# Substitutions at an antibody interface with carbon storage regulator

The target is carbon storage regulator from Planctomycetaceae.

Target sequence: MGWIRKESALLVLSRKTGESLLINDFQVTVGWIRFNKVQLVVSGVGDMLPVKQMLYMNEKIKVTTEIEIVVVNIRDEKVRVGITAPPGTAIQRL

Starting antibody, heavy and light variable chains: VH: QVQLQQSGAEVKKPGESLKISCEASGYTSILLNIGWVRQMPGKGLEWMGIINIFFGVSRYSPPFQGQVTITADRSITTAYLEWSSLKASDTAMYYCARMGFSPSSKRDSPWGQGTLVTVSS VL: DIQMTQSPDSLAVSLGERATINCESSQTLYSSRYKKYWLAWYQQKPGQPPKLLISWASNRASGVPDRFSGSGSGTSFTLTISSLQAEDVAVYYCQQFYGNTLTFGQGTRLEIK

The two are predicted to dock like this:
Amino acid sequence: MGWIRKESALLVLSRKTGESLLINDFQVTVGWIRFNKVQLVVSGVGDMLPVKQMLYMNEKIKVTTEIEIVVVNIRDEKVRVGITAPPGTAIQRL
Amino acid sequence: QVQLQQSGAEVKKPGESLKISCEASGYTSILLNIGWVRQMPGKGLEWMGIINIFFGVSRYSPPFQGQVTITADRSITTAYLEWSSLKASDTAMYYCARMGFSPSSKRDSPWGQGTLVTVSS
Amino acid sequence: DIQMTQSPDSLAVSLGERATINCESSQTLYSSRYKKYWLAWYQQKPGQPPKLLISWASNRASGVPDRFSGSGSGTSFTLTISSLQAEDVAVYYCQQFYGNTLTFGQGTRLEIK
């Protein structure tokens, strides 16, 4: 299951605890969800020091200069994340 | 492209402190992991430890744990290697390198030019 | 810790001939998640810092000539230089990324016969 994002500056996807997105060669996993915050675990494929980052709603994390993830909404044990990335960025639910 | 620039060679006496640096340029990812490698004269490569520059999370090779301190300054994307009290056996070339694998060839894994540290009476 | 043993410690190979360097790990380096091996090869020419040649046991780094190839599986890995050039005189190291420490092999010195 693969996605090619074009036209839109922001792609919004829902994820539950433990679920992941693959963005090019970066993986983003939802570590845990609380009512107003979420832990995102960002790792490059093959990187040995993964980054765990706690984000409140509307907070952002830049994975690269061109790829940004924002916590859009948290509801019903799901987090909606927005992804801003260049055209041609490969995005896939895992 | 990521480039790593290390501080210049050092000549020190036993018991002195020292902090050498590795500045990364051309990189903005939060996954910037910099490893330190020692090479004693005529010897092979020894991994000393690694740090994520932006979050300051580090890991040491056991022989170096407590022997050196690895830190970072994220505002200038620089990693540091520090001794509180140098020994003659610390005489070596010290390299920094971006460590981590990429399944594509797009992400560089550069090494710094090396910092020669000479510790002698 | 994972022990990395290279063989031979040194070798001399004629220009244009094949050079083969082996690296053995004390345990498997296989990543079931990535279905690849946590093994890299480096080249260190005299007076220079090391340079990445191969990652994931067989993936050539950018700018590395096609004469360099990596192979192997499990605990046994090989770096091959298919047609040795003068500029290939160097010490070659393998490094594992499987464990909590990133151990290097002891190095293999390659010279022109």
């Amino acid at each position: 299951m693969g996605w090619i994002r074009k036209e839109s500056a922001l792609l919004v996807l829902s994820r539950k605890t433990g679920e992941s997105l693959l963005i090019n060669d970066f993986q983003v996993t939802v570590g845990w969800i609380r009512f107003n915050k979420v832990q995102l675990v960002v790792s490059g494929v093959g990187d040995m020091l993964p980054v765990k980052q706690m984000l409140y709603m509307n907070e952002k994390i830049k994975v690269t200069t061109e790829i940004e993830i924002v916590v859009v909404n948290i509801r019903d044990e799901k987090v909606r994340v927005g992804i801003t990335a260049p055209p041609g960025t490969a995005i896939q639910r895992l | 492209q990521v480039q790593l620039q290390q501080s210049g060679a050092e000549v020190k006496k036993p018991g002195e402190s020292l902090k050498i640096s590795c500045e990364a340029s051309g990189y903005t990812s939060i996954l910037l992991n910099i490893g330190w490698v020692r090479q004693m004269p005529g010897k092979g490569l020894e991994w000393m430890g690694i740090i994520n520059i932006f979050f300051g999370v580090s890991r040491y090779s056991p022989p170096f744990q407590g022997q050196v301190t690895i830190t970072a300054d994220r505002s200038i994307t620089t990693a540091y290697l520090e001794w509180s009290s140098l020994k003659a056996s610390d005489t070596a070339m010290y390299y920094c390198a971006r460590m981590g694998f990429s399944p594509s060839s797009k992400r560089d894994s550069p090494w710094g030019q090396g910092t020669l540290v000479t510790v002698s009476s | 810790d994972i022990q990395m043993t290279q063989s031979p410690d040194s070798l001399a190979v004629s220009l244009g001939e094949r050079a083969t360097i082996n690296c053995e790990s004390s345990q498997t380096l296989y990543s079931s998640r990535y279905k690849k091996y946590w093994l890299a090869w480096y080249q260190q020419k005299p007076g220079q810092p090391p340079k990445l040649l191969i990652s994931w046991a067989s993936n050539r780094a950018s700018g590395v000539p096609d004469r360099f190839s990596g192979s192997g599986s499990g605990t046994s890995f090989t770096l091959t230089i298919s047609s040795l050039q003068a500029e290939d005189v160097a010490v070659y190291y393998c490094q594992q990324f499987y464990g909590n420490t990133l151990t290097f092999g002891q190095g293999t010195r390659l010279e022109i016969k």

Everything said here about structure or binding is a computed prediction, not a laboratory measurement.

## Light-chain L102→F

What happens when L102, in the third CDR loop of the light chain, becomes the larger, aromatic F? (Residues are numbered straight along each chain, not by an antibody scheme.)

The candidate comes out behind in the prediction, so the starting design remains the parent. In the parent, light-chain L102 rests against target M48, one greasy side chain against another. With F there, the model settles on no placement it can be sure of, so the new contacts cannot be read. One inference is that the bulkier ring suits the space beside M48 less well than L does.

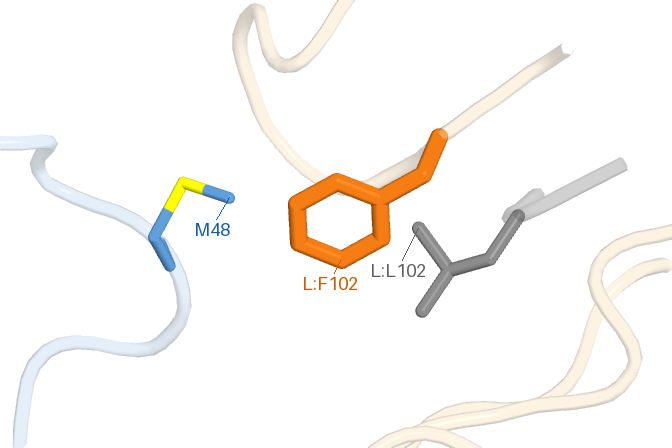
Light-chain L102→F beside target M48, with the old side chain in gray, the new one in orange and the target's residues in blue. Dashes in these pictures mark polar contacts in a single prediction; some don't hold up in repeat predictions, and the text doesn't count them.

## Heavy-chain L31→R/I50→L

What if two heavy-chain residues change together, L31 in CDR-H1 to R and I50 in CDR-H2 to L?

The predicted effect is negative, and neither substitution is kept. Heavy-chain L31 sits in a largely greasy area, touching target F26, V42, S43 and V51, while heavy-chain I50 lies against M48 and L49. The candidate's pose is too uncertain to show what replaces these contacts. Placing a charged R among hydrophobic residues is a likely cost, whereas I50→L is a much milder exchange. Still, the two were made together, so the blame cannot be divided with certainty.

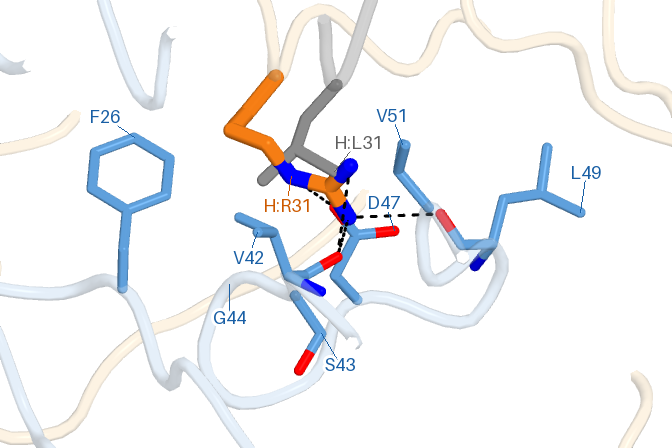
Heavy-chain L31→R, shown with target F26, V42, S43, G44, D47, L49 and V51.

## Light-chain R33→S/Y34→I

Can CDR-L1 do without both the long, charged R33 and the aromatic Y34, if they become S and I?

This pair makes next to no difference in the prediction, and the parent stays as it is. Light-chain R33 hydrogen-bonds to target Q27 in the parent, and S33 holds no lasting contact with the target. At the neighboring position, I34 still packs against V45, as Y34 did. Elsewhere, heavy-chain W47 comes to rest on M48, and the side chain of heavy-chain R59 hydrogen-bonds to the backbone of M48. These gains may offset the lost hydrogen bond, though the prediction cannot show that they do.

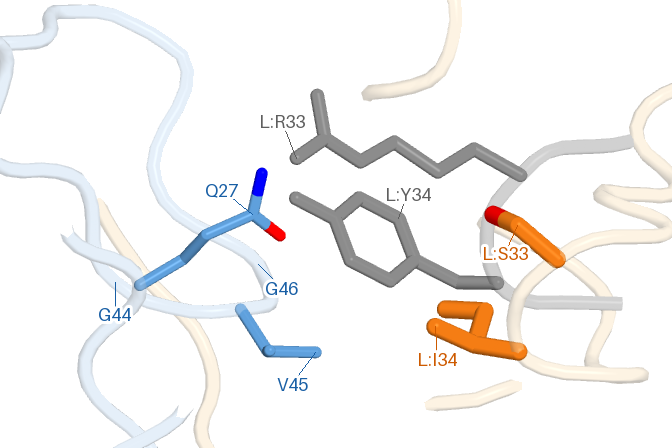
Light-chain Y34→I and R33→S, shown with target Q27, G44, V45 and G46.

## Heavy-chain S29→I

Would a greasy side chain serve better than a small polar one at position 29 of CDR-H1, where S becomes I?

It is computed to be unfavorable, and S29 stays. In the parent, heavy-chain S29 only grazes target F26, V63 and T64, so there is little contact to lose. The candidate has no reliable pose, and the contacts alone do not account for the result. A plausible reading is that the bulk of I is hard to accommodate here, even with hydrophobic F26 and V63 close by.

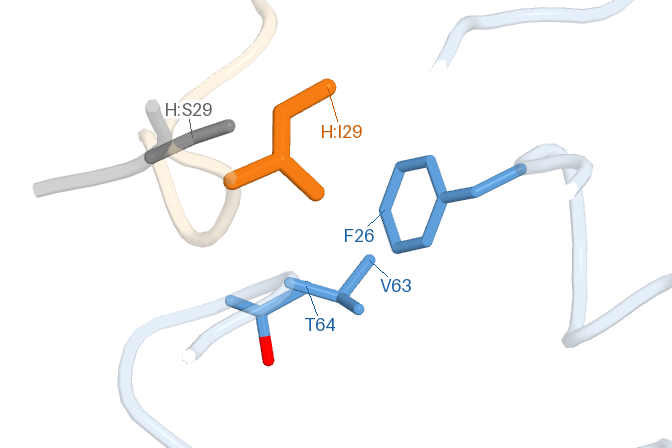
Heavy-chain S29→I, shown with target F26, V63 and T64.

## Heavy-chain R107→Q

Does R107, in CDR-H3, need its positive charge, or will the neutral, polar Q do?

The neutral version comes out behind in the prediction, and R107 is retained. In the parent, heavy-chain R107 forms a salt bridge with target D47, pairing a positive charge with a negative one. Q can still hydrogen-bond, but it has no charge with which to keep that pairing. The loss probably contributes to the weaker showing, although the candidate's own interface is not predicted clearly enough to confirm it.

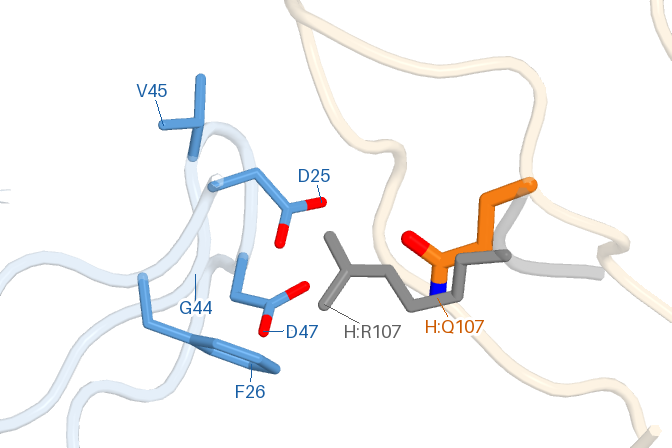
Heavy-chain R107→Q, laid onto the earlier design's pose, with target D25, F26, G44, V45 and D47.

## Light-chain R33→Y

Light-chain R33 now changes alone, to Y. Can an aromatic ring with a hydroxyl group take its place in CDR-L1?

The predicted effect is negative, and the parent keeps R33. What is at stake is again the hydrogen bond to target Q27. Y is able to form hydrogen bonds, but no dependable pose shows whether it makes one here. Since the small S was tolerated at this position alongside Y34→I, losing the R contact may not be the whole problem; the bulk of the ring may also count against Y.

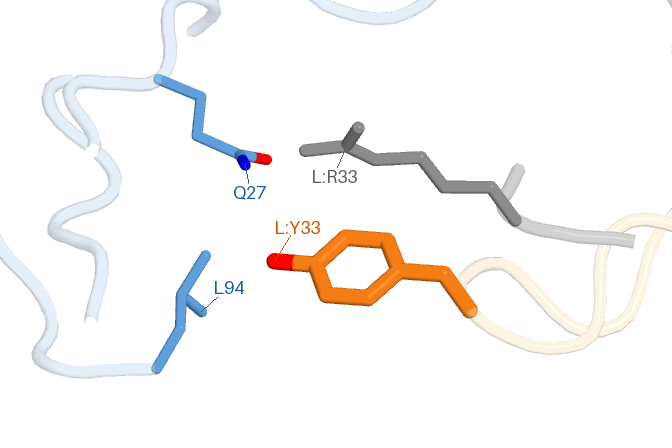
Light-chain R33→Y, shown with target Q27 and L94.

## Light-chain L102→M

If F is one alternative to light-chain L102, how does M compare, being unbranched, flexible and still hydrophobic?

M also comes out behind in the prediction, leaving L102 in place. The parent's contact with target M48 is hydrophobic, and M would preserve that character, so greasiness alone does not explain the result. The modelled interface is again too uncertain to compare contact by contact. Taken with the F result, it hints that the size and shape of L matter here, but this is only an inference.

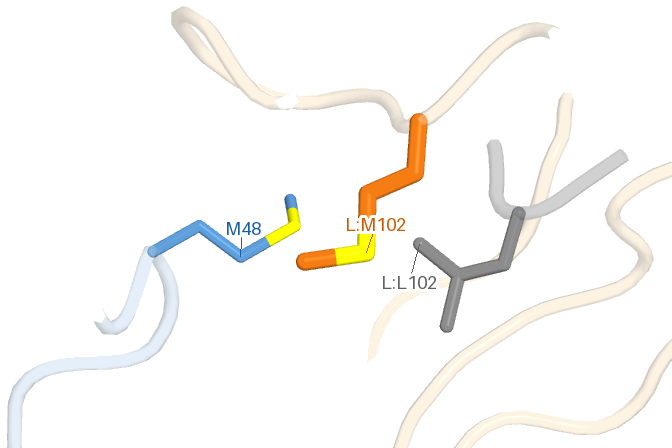
Light-chain L102→M beside target M48.

## Heavy-chain N33→Q

What does lengthening a side chain by one carbon do, when N33 in CDR-H1 becomes Q with the same amide group at its end?

This candidate comes out ahead in the prediction and becomes the new parent. Heavy-chain N33 packs against target L49. Q33 keeps that contact, adds packing on D47, and its side chain hydrogen-bonds to the backbone of M48 and L49. Nearby, heavy-chain L31 gains contact with V63, W47 with M48 and R59 with L49, while heavy-chain I30 gives up V42. The extra length probably helps the polar amide reach the target's backbone.

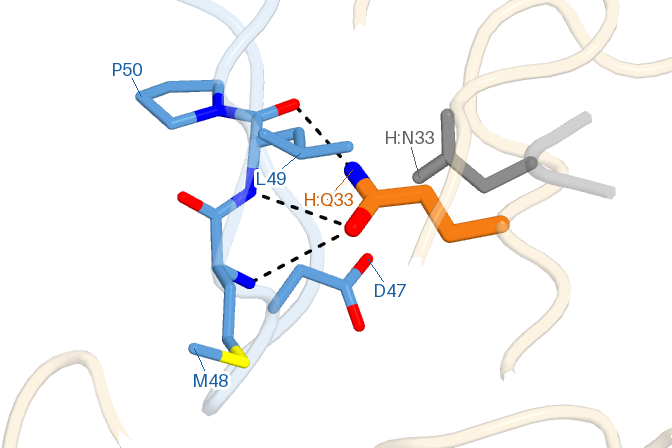
Heavy-chain N33→Q, shown with target D47, M48, L49 and P50.

## Heavy-chain L31→F

With Q33 in the parent, how does heavy-chain L31 fare when it is exchanged for F, another hydrophobic residue but a larger one?

The substitution is computed to be unfavorable, so L31 remains. The parent's L31 touches target F26, V42, S43, V51 and V63; F31 keeps only V42, V51 and V63. Its neighbor, heavy-chain I30, also loses its packing on I61 and V63 and the hydrogen bond between its backbone and that of V63. There are compensations: the backbone of heavy-chain T28 bonds to that of T65, and S29 packs on F26. The larger ring may be disturbing a neighborhood that L fits.

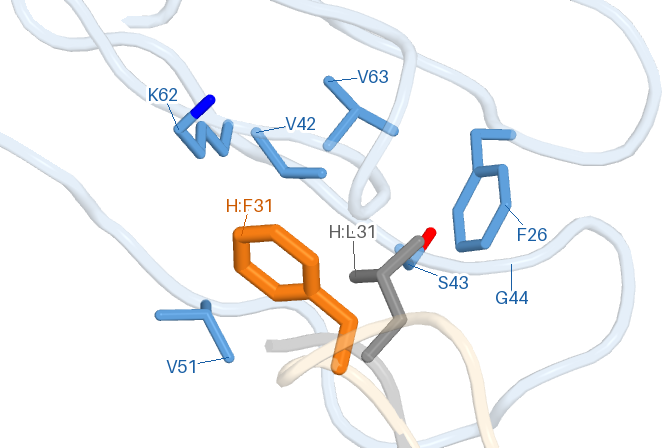
Heavy-chain L31→F, shown with target F26, V42, S43, G44, V51, K62 and V63.

## Heavy-chain N52→S

Is a smaller polar residue acceptable at position 52 of CDR-H2, where N becomes S?

The prediction places it behind the parent, and N52 is kept. Heavy-chain N52 makes only slight contact with target L49 and V51. S52 packs more firmly on L49 but no longer reaches V51. That mixed change does not clearly explain the result; the shorter side chain's lack of reach toward V51 is one possible factor.

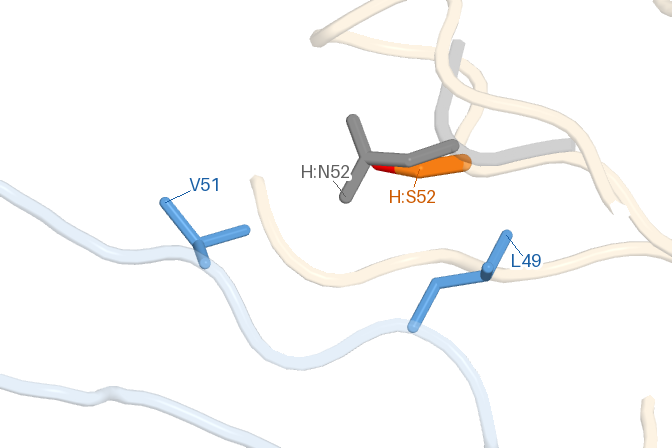
Heavy-chain N52→S, shown with target L49 and V51.

## Heavy-chain I51→T

What if I51, next door in CDR-H2, gives up some of its greasy character and becomes T?

Little changes: the prediction rates the two about equal, and the parent keeps I51. Both residues touch target L49 only lightly, which fits a position with little direct say in binding. A hydrogen bond from heavy-chain S102 to D25 appears in this candidate, but it brings no discernible overall gain.

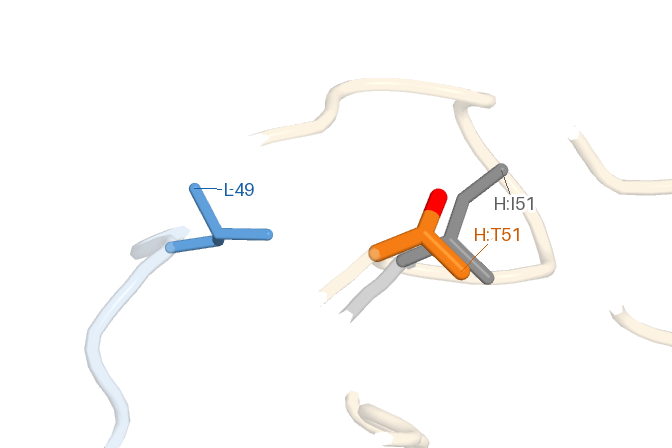
Heavy-chain I51→T beside target L49.

## Light-chain W38→F

Does CDR-L1 need the large double ring of W38, or can the smaller aromatic F stand in?

The predicted effect is positive, and F38 joins Q33 in the new parent. Light-chain W38 packs on target G46, and F38 does the same, so the direct contact survives the loss of size. The visible gain lies elsewhere: heavy-chain R107 forms a salt bridge with D25. The smaller ring may allow a slightly different fit between the chains and the target, though the contacts do not prove that link.

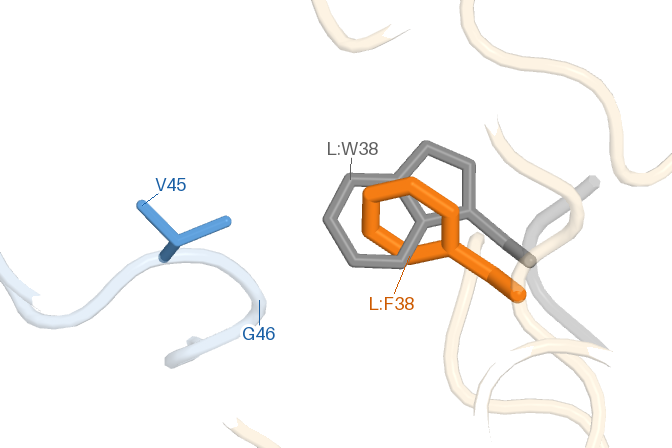
Light-chain W38→F, shown with target V45 and G46.

## Heavy-chain N52→L/light-chain Y98→F

What follows when heavy-chain N52 turns from polar to greasy as L, while light-chain Y98, in CDR-L3, loses its hydroxyl group as F?

Together they are computed to be favorable, and both enter the parent. Heavy-chain N52 had only grazed target L49 and V51; L52 packs properly on V51, a natural match of hydrophobic surfaces. Light-chain residue 98 has no lasting target contact before or after, so any effect it has would be indirect. Elsewhere, heavy-chain I30 gains V51, heavy-chain R98 forms a salt bridge with D47, and light-chain F97 packs on G46, while heavy-chain R59 loses its hydrogen bond to the backbone of M48. The shares of the two substitutions cannot be separated.

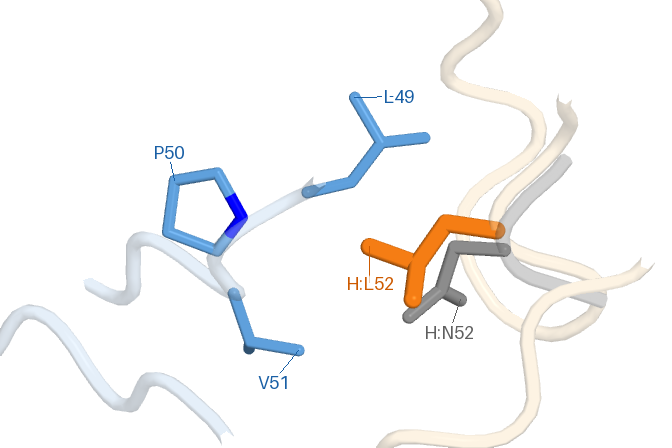
Heavy-chain N52→L, shown with target L49, P50 and V51.

## Heavy-chain F55→D

Can heavy-chain F55, in CDR-H2, be traded for the small, negatively charged D?

The candidate falls behind in the prediction, and F55 stays. F55 packs on target V51, whereas D55 hardly reaches it, and heavy-chain L31 also loses its contact with V63. A charged side chain is a poor partner for hydrophobic V51, which likely explains part of the drop.

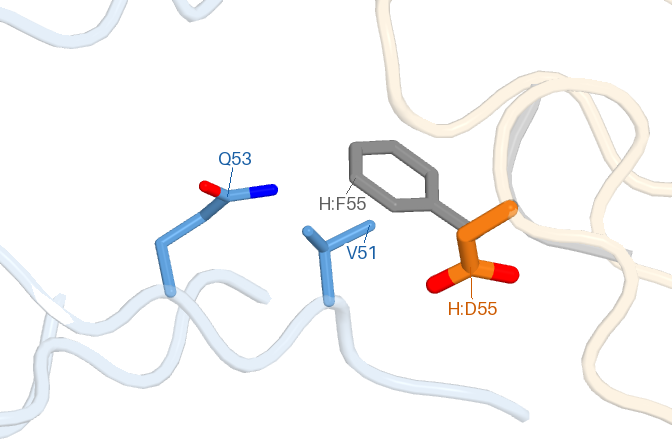
Heavy-chain F55→D, shown with target V51 and Q53.

## Heavy-chain Q33→K

Target D47 is negatively charged. Does a positive K at heavy-chain position 33 therefore improve on Q?

No: it comes out far behind in the prediction, and Q33 remains. Q33 packs on D47 and L49, and its side chain hydrogen-bonds to the backbone of M48 and L49. K33 keeps only the packing on L49. The salt bridge between heavy-chain R98 and D47 disappears too, as do the contacts of light-chain W56 and F97 with G46. New packing by heavy-chain S102 on D25 and by light-chain F38 on V45 and G46 does not make up the difference. K lacks the amide of Q, and its charge evidently finds no partner in D47 in this model.

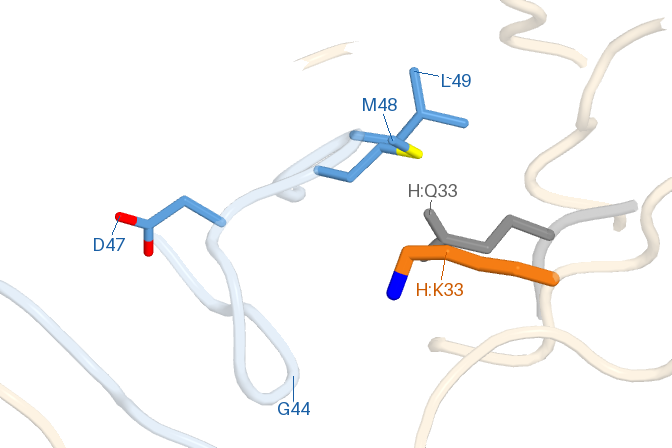
Heavy-chain Q33→K, shown with target G44, D47, M48 and L49.

## Heavy-chain Q33→N

And if position 33 returns to its original N, now with the other adopted substitutions around it?

The predicted effect is strongly negative, and the parent keeps Q33. N33 still packs on D47 and L49 and hydrogen-bonds to the backbone of L49, but the bond to the backbone of M48 is gone. The shorter side chain plausibly accounts for that loss, yet so small a change in contacts does not fully explain so large a drop.

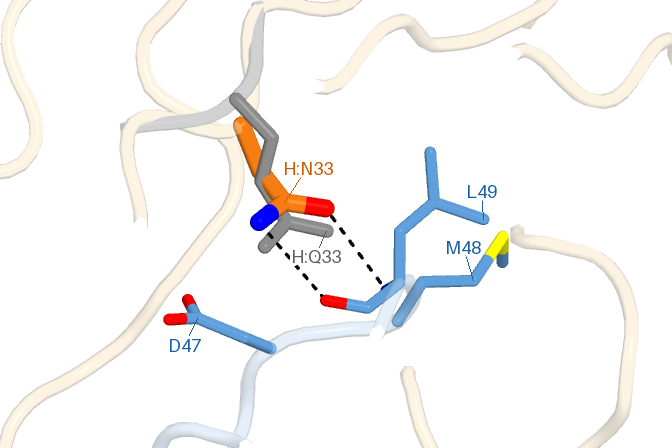
Heavy-chain Q33→N, shown with target D47, M48 and L49.

## The overall best design

Which design leads at the end? It is the parent carrying heavy-chain N33→Q and N52→L with light-chain W38→F and Y98→F, and it is predicted to be far better than the starting antibody.

Final antibody, heavy and light variable chains: VH: QVQLQQSGAEVKKPGESLKISCEASGYTSILLQIGWVRQMPGKGLEWMGIILIFFGVSRYSPPFQGQVTITADRSITTAYLEWSSLKASDTAMYYCARMGFSPSSKRDSPWGQGTLVTVSS VL: DIQMTQSPDSLAVSLGERATINCESSQTLYSSRYKKYFLAWYQQKPGQPPKLLISWASNRASGVPDRFSGSGSGTSFTLTISSLQAEDVAVYYCQQFFGNTLTFGQGTRLEIK

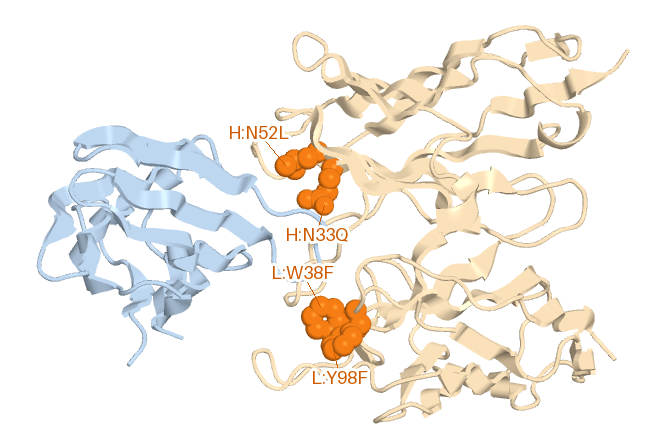
The whole final complex, with the target in pale blue, the binder in pale orange and the side chains that differ from the start as orange spheres.

## What this target wants from a binder

Which positions carry the interface, and what does each need? The predictions favor a greasy heavy-chain patch facing target F26, V42, V51, I61 and V63. Position 31 favors L over the larger F; R also fared poorly there, though only alongside I50→L. Position 55 favors F over charged D. At position 52, L looks promising against V51 and S does not, but the gain with L came together with light-chain Y98→F.

Where is polarity worth having? Above all at heavy-chain position 33, where Q is favored over both N and K: it needs an amide with enough length to bond to the backbone of M48 and L49. Positive charge suits the acidic residues D25 and D47 when it comes from CDR-H3. Q in place of R107 fared worse in the starting design, and the final model pairs R98 with D47, although R98 itself was never varied.

What does the light chain need? L at position 102, against M48, is favored over F and M, and F at position 38, against G46, over W. At position 33, R is favored over Y, while S broke even in company with Y34→I.

What is best avoided? The predictions speak against charge within the greasy patch, against extra bulk at heavy-chain positions 29 and 31, and against assuming that a positive charge near D47 will pair with it. Heavy-chain position 51, where I and T rate about the same, seems a freer place for change.